A nanobody against CCR4-NOT transcription complex subunit 9

The starting design is a 118-residue nanobody that sits against a mostly helical face of its target, CCR4-NOT transcription complex subunit 9 from Pentapetalae. All structures and binding effects here come from computation, and none has been measured.

Target sequence: MEMGSELSKTVEFVATFIVQKILLDDVGLDYICTTAERFFAVGRVLGNMVAAIIDQPSSRLLKHIIRCYLRLSDNPRACDALRSCLPDMLRDATFSTCLREDQTTRRWLQQLLHNVGVSRVPTLQAGAGFDHMLVS

Starting nanobody: QVQLQESGGGLVQAGGSLRLSCAASGTTSSIDVMGWYRQAPGKERELVAGIFSGGTPLYADSVKSRFTISRDNAKNTVYLQMNSLKPEDTAVYYCAALIWRKGVYSYWGQGTQVTVSS

Folding the sequences together gives this model.
Amino acid sequence: MEMGSELSKTVEFVATFIVQKILLDDVGLDYICTTAERFFAVGRVLGNMVAAIIDQPSSRLLKHIIRCYLRLSDNPRACDALRSCLPDMLRDATFSTCLREDQTTRRWLQQLLHNVGVSRVPTLQAGAGFDHMLVS
Amino acid sequence: QVQLQESGGGLVQAGGSLRLSCAASGTTSSIDVMGWYRQAPGKERELVAGIFSGGTPLYADSVKSRFTISRDNAKNTVYLQMNSLKPEDTAVYYCAALIWRKGVYSYWGQGTQVTVSS
């Protein structure tokens, strides 16, 4: 086996779309964020998907992933957790080329980084768009 | 490379208390979440509690109000205070260290047995 399970990646892709639908509902967001089991499950799915698209970037998948993280940041406890666990690849320029032509997703990412940014390093502010971010 | 060492398990009567400890060593600055999972015989491993590096704790519904997770960042150690223990809490408890910011990686301790007798 070259890298774990291909079924696991397919399941996580489908799970990301389902998770987005749940999170966009206010009751669904609260449901996900009230217990460790649900929050950790969602965090694992989203983190795996970010890692999976590095090799083959997809603006559609990245849009769904960013929307999910942005929605999570609307919950105060989840936002606090995201200060610790939001993937570094969303804080730096890893996906800046992928998002060059997607203004809506860039706006969502800027808002996400702002929502978690009080606890982030100062160089992660999104003043220059998504070209790169420095971590100090 | 993170190594985890659990301690504090044992035998206790229902209604009693135990405190588990897990010390992390190695490249611990990248750890985003530390937590506890448990696995009873014949059951799947389940998350019990986690605590983020910023101090935010989260709990499984089955242990809310009875268990408290805490973290000493200076010692890279997480604690699980287990009160009002029930026989259904009997399991091997595993410490986990999760690195989510730089990928999705997990490191696991060897486990410590907790047995709650009626």

Residues are numbered sequentially along each chain, without an antibody numbering scheme. The nanobody's V33 (CDR1), L47 (framework), F52 and L58 (CDR2), and L98 and W100 (CDR3) gather around the target's F40. CDR2 also makes hydrogen bonds to target A36, R77 and S84, while R101 and K102 of CDR3 meet target D88. Each step changes the parent sequence, meaning the best nanobody so far.

Compared with the parent sequence, does T56S improve binding? No, predicted binding declines. T56 in CDR2 only grazes target R77, D80 and A81. Serine keeps the hydroxyl, drops the methyl group and forms a hydrogen bond to D80, but elsewhere the nanobody's K102 loses its salt bridge with target D88. The new bond may not make up for that loss, and T56 stays.

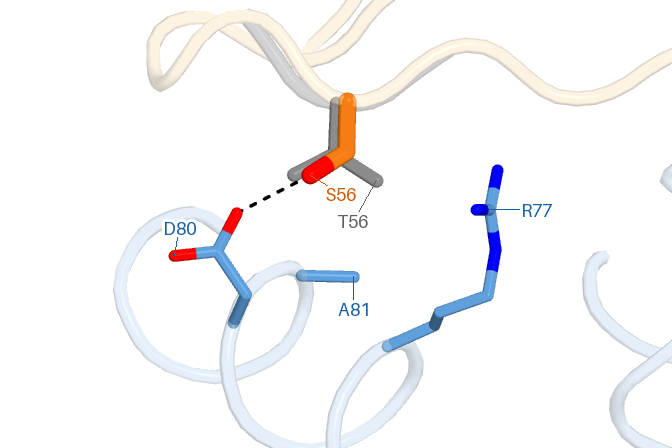
T56S near target R77, D80 and A81, with the old side chain in gray, the new one in orange and target residues in blue. Here and below, any dashes link polar atoms that lie close in one sampled model; the text counts only contacts that most of the models share.

How should D32Y+P57Q rank against the parent sequence? Far below it in predicted binding. D32 in CDR1 rests against target S84, and the backbone of P57 in CDR2 hydrogen-bonds to target R77. The variant cannot be placed reliably, so there are no new contacts to read. Tyrosine may be too bulky, or losing proline may loosen the loop. Neither change is kept.

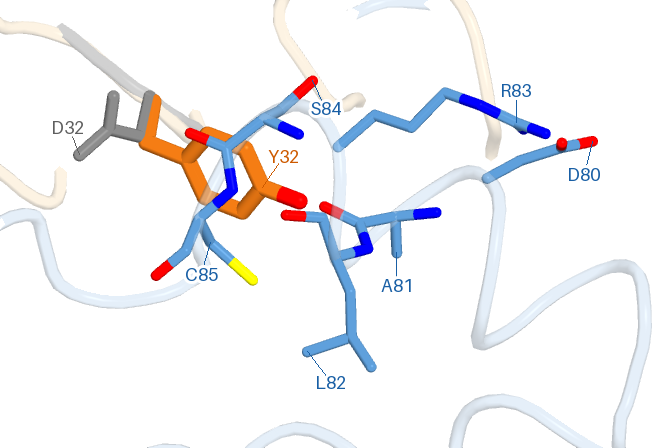
D32Y, laid onto the parent's pose, beside target D80 through C85.

Keep, cut or indifferent on S106D? Keep, since predicted binding improves. S106 in CDR3 has no lasting contact with the target, whereas aspartate forms a salt bridge with target R44. That arginine also gains a hydrogen bond from the nanobody's framework Y37 and a contact with W100. The negative charge plausibly holds the long, positive side chain where these neighbors can reach it. This variant becomes the parent sequence.

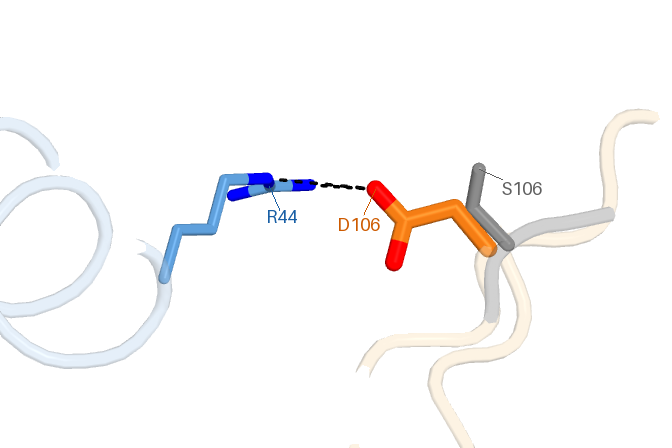
S106D and target R44.

Does Y59F+R101P raise, lower or preserve binding? It lowers predicted binding sharply. In the parent, Y59 of CDR2 lies lightly against target T35 and A36. R101 of CDR3 runs along target S84, C85, D88 and the like-charged R91, holding D88 through both a salt bridge and a backbone hydrogen bond. The variant has no dependable placement. Proline lacks both the charge and a backbone NH, making it the likelier cause, though Y59F is not tested alone. Both changes are dropped.

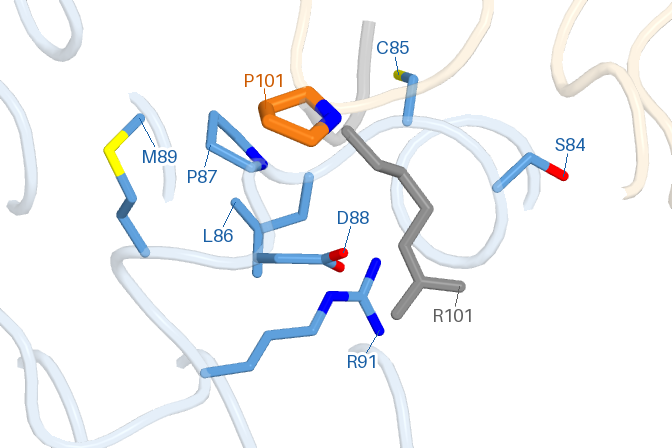
R101P, laid onto the parent's pose, beside target S84 through M89 and R91.

Gain, loss or no change from R101M+V104L? A large predicted loss, and the nanobody's position becomes uncertain. Methionine is long like arginine but cannot form the salt bridge with target D88. V104 in CDR3 fits against target G47 and N48, where the larger leucine may lack room. Either could be responsible, and the parent sequence stands.

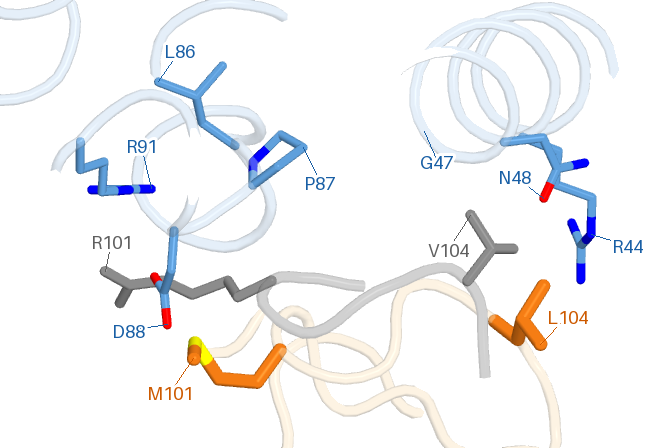
R101M+V104L, laid onto the parent's pose, with target R44, G47, N48, D88 and R91 among the residues drawn.

Is D32N+W100V an improvement on the parent sequence? No, binding is predicted to fall steeply. W100 in CDR3 spreads across target F40, G43, R44 and C85, a surface that valine is probably too small to cover. D32N meanwhile removes a charge beside target S84. No trustworthy pose emerges to help separate the effects, and the pair is discarded.

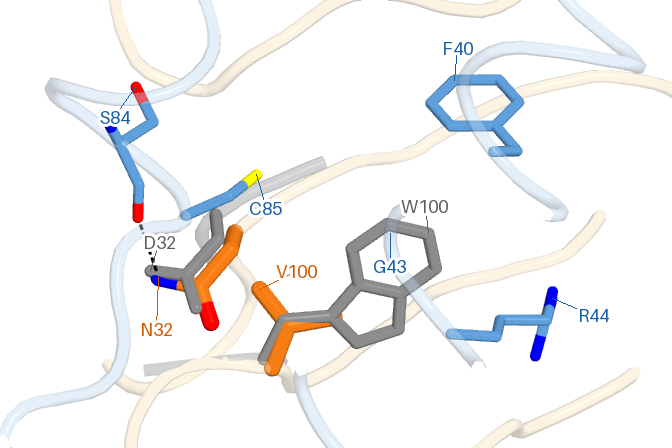
W100V and D32N with target F40, G43, R44, S84 and C85.

Where does L98V+R101L rank against the parent sequence? Far below it, by prediction, with no settled pose. L98 in CDR3 touches target F40, and valine shortens its reach. Leucine at 101 gives up the charge that pairs with target D88. Both changes plausibly remove something useful, and neither is carried forward.

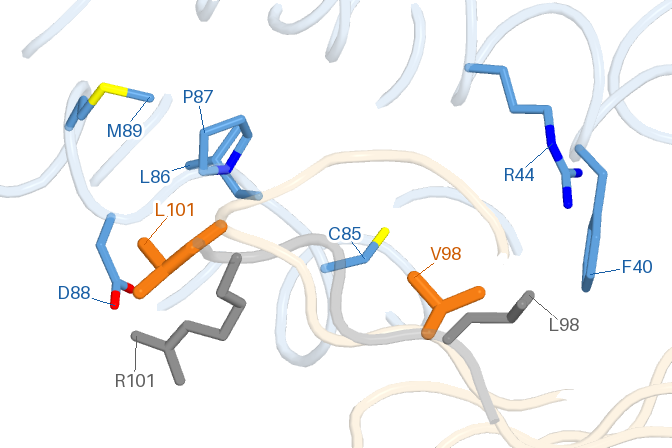
R101L and L98V, laid onto the parent's pose, with target F40, R44 and C85 through M89.

What is the call on K102R: keep, cut or indifferent? Indifferent, as predicted binding is about flat. K102 in CDR3 forms a salt bridge with target D88, while arginine keeps the positive charge but only brushes that residue. This particular bridge therefore seems dispensable when the charge remains, which also cautions against blaming it alone for the T56S result. The parent keeps its lysine.

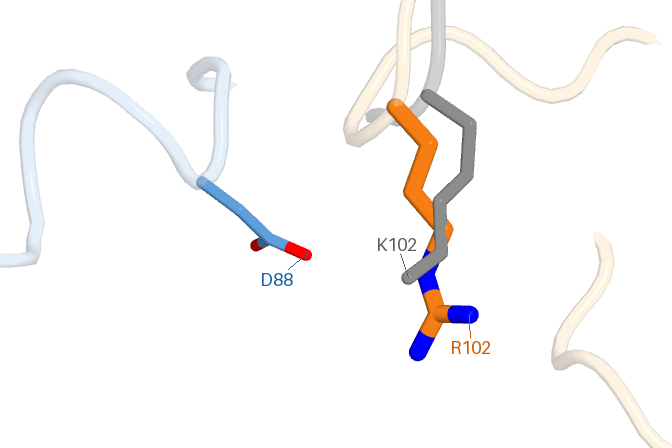
K102R and target D88.

Consider F52S+S53R. Does it raise, lower or preserve binding? It greatly lowers computed binding. In CDR2, F52 nestles among target F39, F40, A81, S84 and C85, and S53 hydrogen-bonds to S84. The variant adopts a different pose, with S52 lying against target E37 and hydrogen-bonding to it, and R53 just reaching the same residue. Removing the ring and the neighboring hydroxyl together probably unseats the loop. The pair is rejected.

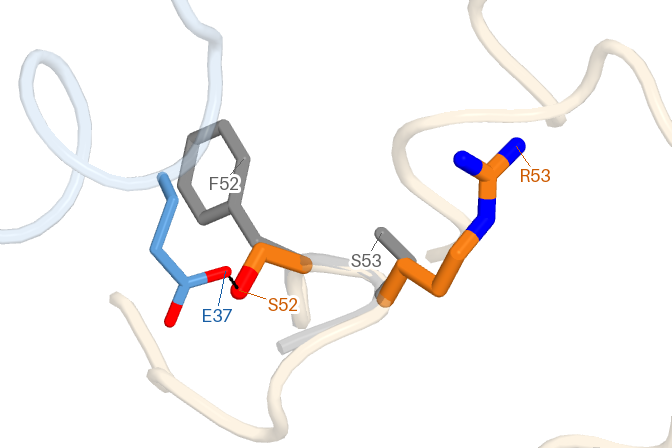
F52S+S53R and target E37, with the old binder laid onto the new pose.

Is G54R+L58R a gain, a loss or no change? A heavy predicted loss. In CDR2, the backbone of G54 hydrogen-bonds to target S84, and L58 lies against target A36, F39 and F40. With the arginines, the nanobody docks differently. R54 skims target E37, while R58 hydrogen-bonds to the backbone of target S136 and presses against R44, a like charge. Long, charged side chains seem ill suited to the original close, largely nonpolar fit, though their separate effects are unknown. Neither is kept.

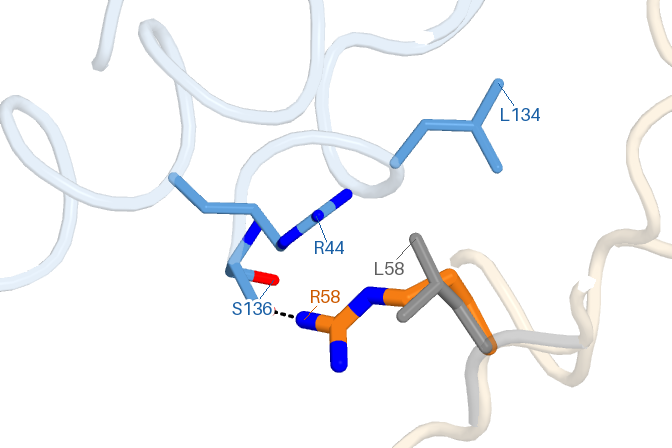
L58R with target R44, L134 and S136, the old binder laid onto the new pose.

Does F52N+R101G bind better than the parent sequence? No, it is predicted to bind much worse, and its placement is unreliable. Asparagine puts a small polar group where the F52 ring meets target F39 and F40, and glycine removes the whole side chain that reaches target D88. Both changes are dropped. Every R101 replacement so far has fared badly, but each comes with a second change, so the case for arginine is indirect.

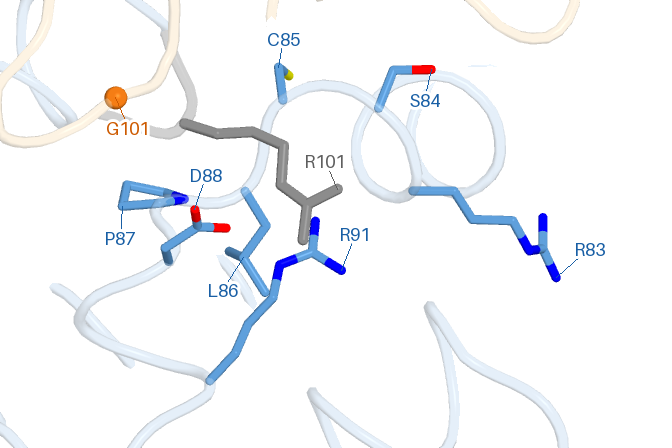
R101G, laid onto the parent's pose, beside target R83 through D88 and R91.

How does D32T rank against the parent sequence? Below it in predicted binding. D32 in CDR1 rests against target S84, and threonine keeps that contact while adding one with C85. The contacts do not explain the decline, a reminder that touching more of the target need not help. D32 stays.

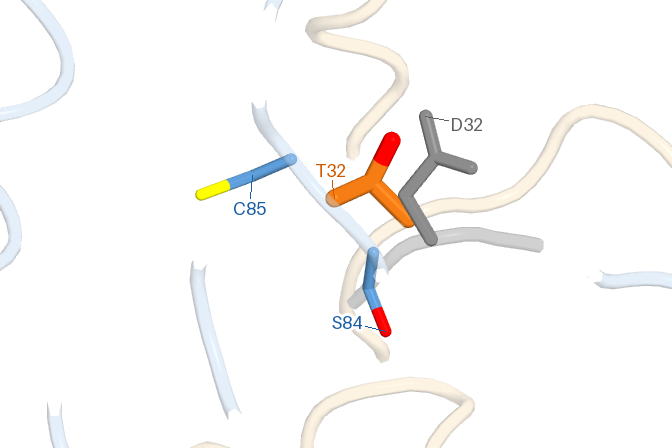
D32T with target S84 and C85, the old binder laid onto the new pose.

Keep, cut or indifferent on F52W? Cut, because predicted binding worsens greatly. Tryptophan still meets target F39, F40, A81 and C85, but no longer S84. Nearby, the nanobody's G54 loses its backbone hydrogen bond to S84, and L58 loses touch with target F39. The larger ring appears to push its CDR2 neighbors away, suggesting that this site is sized for phenylalanine.

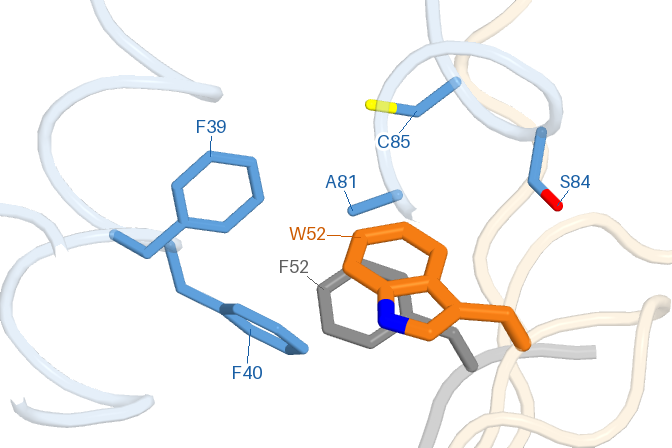
F52W among target F39, F40, A81, S84 and C85.

Does W100Y raise, lower or preserve binding? It lowers modelled binding. Tyrosine meets the same target residues as tryptophan, namely F40, G43, R44 and C85, but the pose shifts. The nanobody's L47 gains contact with target E37, and V104 with R44. In exchange, the hydrogen bonds from Y37 to target R44 and from S53 to target S84 disappear, as does the contact between F52 and target F39. Tryptophan's broader ring may keep the rest of the interface aligned, and it is retained.

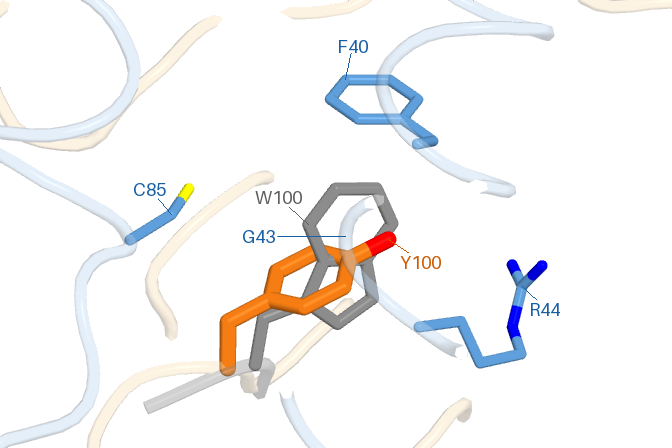
W100Y with target F40, G43, R44 and C85, the old binder laid onto the new pose.

Gain, loss or no change from L98V alone? A large predicted loss. Valine, one carbon shorter than leucine, no longer holds contact with target F40, and a new contact between the nanobody's L47 and target E37 does not appear to compensate. Position 98 seems to need enough length to reach the ring. This change could by itself account for the earlier L98V+R101L result, and it is not kept.

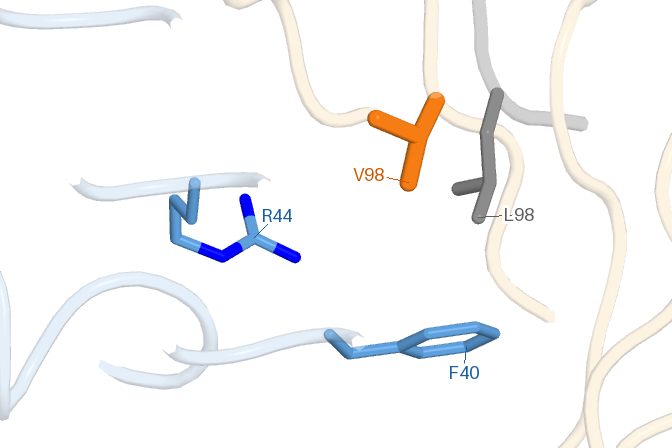
L98V with target F40 and R44.

Compared with the parent sequence, does L98M+I99F improve binding? Yes, predicted binding improves. Methionine, long and flexible, maintains the contact with target F40. Position 99, also in CDR3, makes no consistent target contact as either isoleucine or phenylalanine, while the nanobody's V104 now reaches target R44. A better fit at F40 or a subtle reshaping of the loop could explain the gain, but neither change can be credited alone. Both enter the parent sequence.

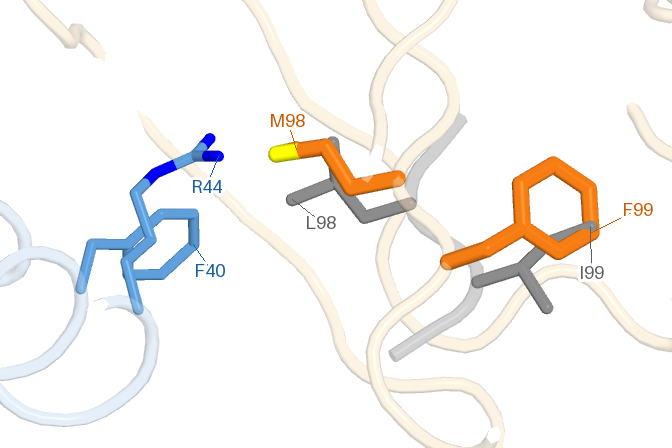
L98M+I99F with target F40 and R44.

How should D32S+V104E rank against the parent sequence? Far below it in predicted binding, with no reliable pose. In this parent, D32 only grazes target S84, and V104 fits against target R44, G47 and N48. Glutamate might seem a natural partner for R44, but the nanobody's D106 already pairs with it, and another charge may be costly in a spot that suits valine. D32S could also contribute, and both changes are dropped.

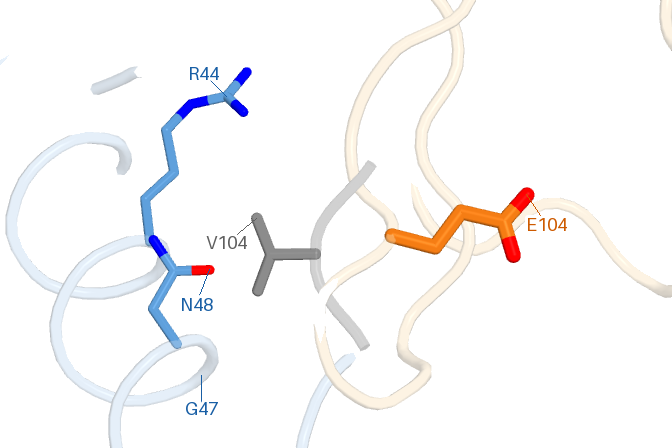
V104E, laid onto the parent's pose, with target R44, G47 and N48.

The best design overall is the starting nanobody with L98M+I99F+S106D. It is predicted to bind far better than the start, and its interface is modelled with confidence.

Final nanobody: QVQLQESGGGLVQAGGSLRLSCAASGTTSSIDVMGWYRQAPGKERELVAGIFSGGTPLYADSVKSRFTISRDNAKNTVYLQMNSLKPEDTAVYYCAAMFWRKGVYDYWGQGTQVTVSS

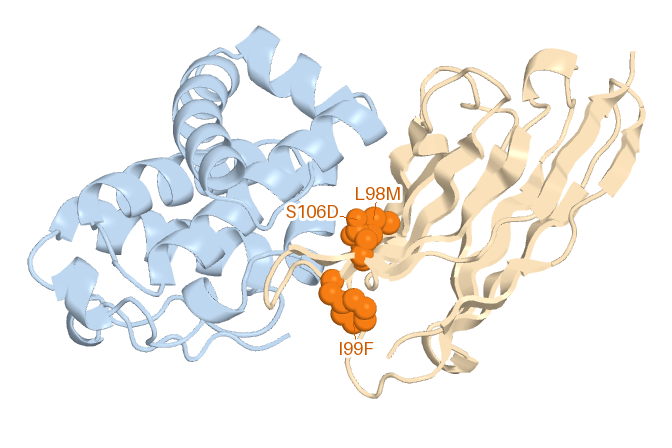
The whole final complex, with the target in pale blue, the binder in pale orange and the side chains that differ from the start as orange spheres.

The predictions favor a binder that surrounds target F40 with well-fitted nonpolar side chains. These are phenylalanine at 52, tryptophan at 100 and a residue long enough to reach at 98, either leucine or methionine (the latter tried only with F99), supported by V33, L47 and L58. Around that core, they favor aspartate at 106 to pair with target R44, which Y37 and V104 also meet. The favored design keeps S53 and G54 hydrogen-bonded to target S84, and Y59 and K64 bonded to the backbone of target A36 and T34. It also keeps positive side chains facing target D88, with lysine or arginine serving at 102 and arginine the safest choice at 101, although the evidence there comes only from paired changes.

The predictions argue against enlarging F52, shortening residue 98 to valine, or trading W100 for a smaller ring. Even the modest changes D32T and T56S are disfavored. Less directly, they warn against adding arginines to CDR2, placing a larger or charged residue at 104, and accepting a new contact at the price of the established pose.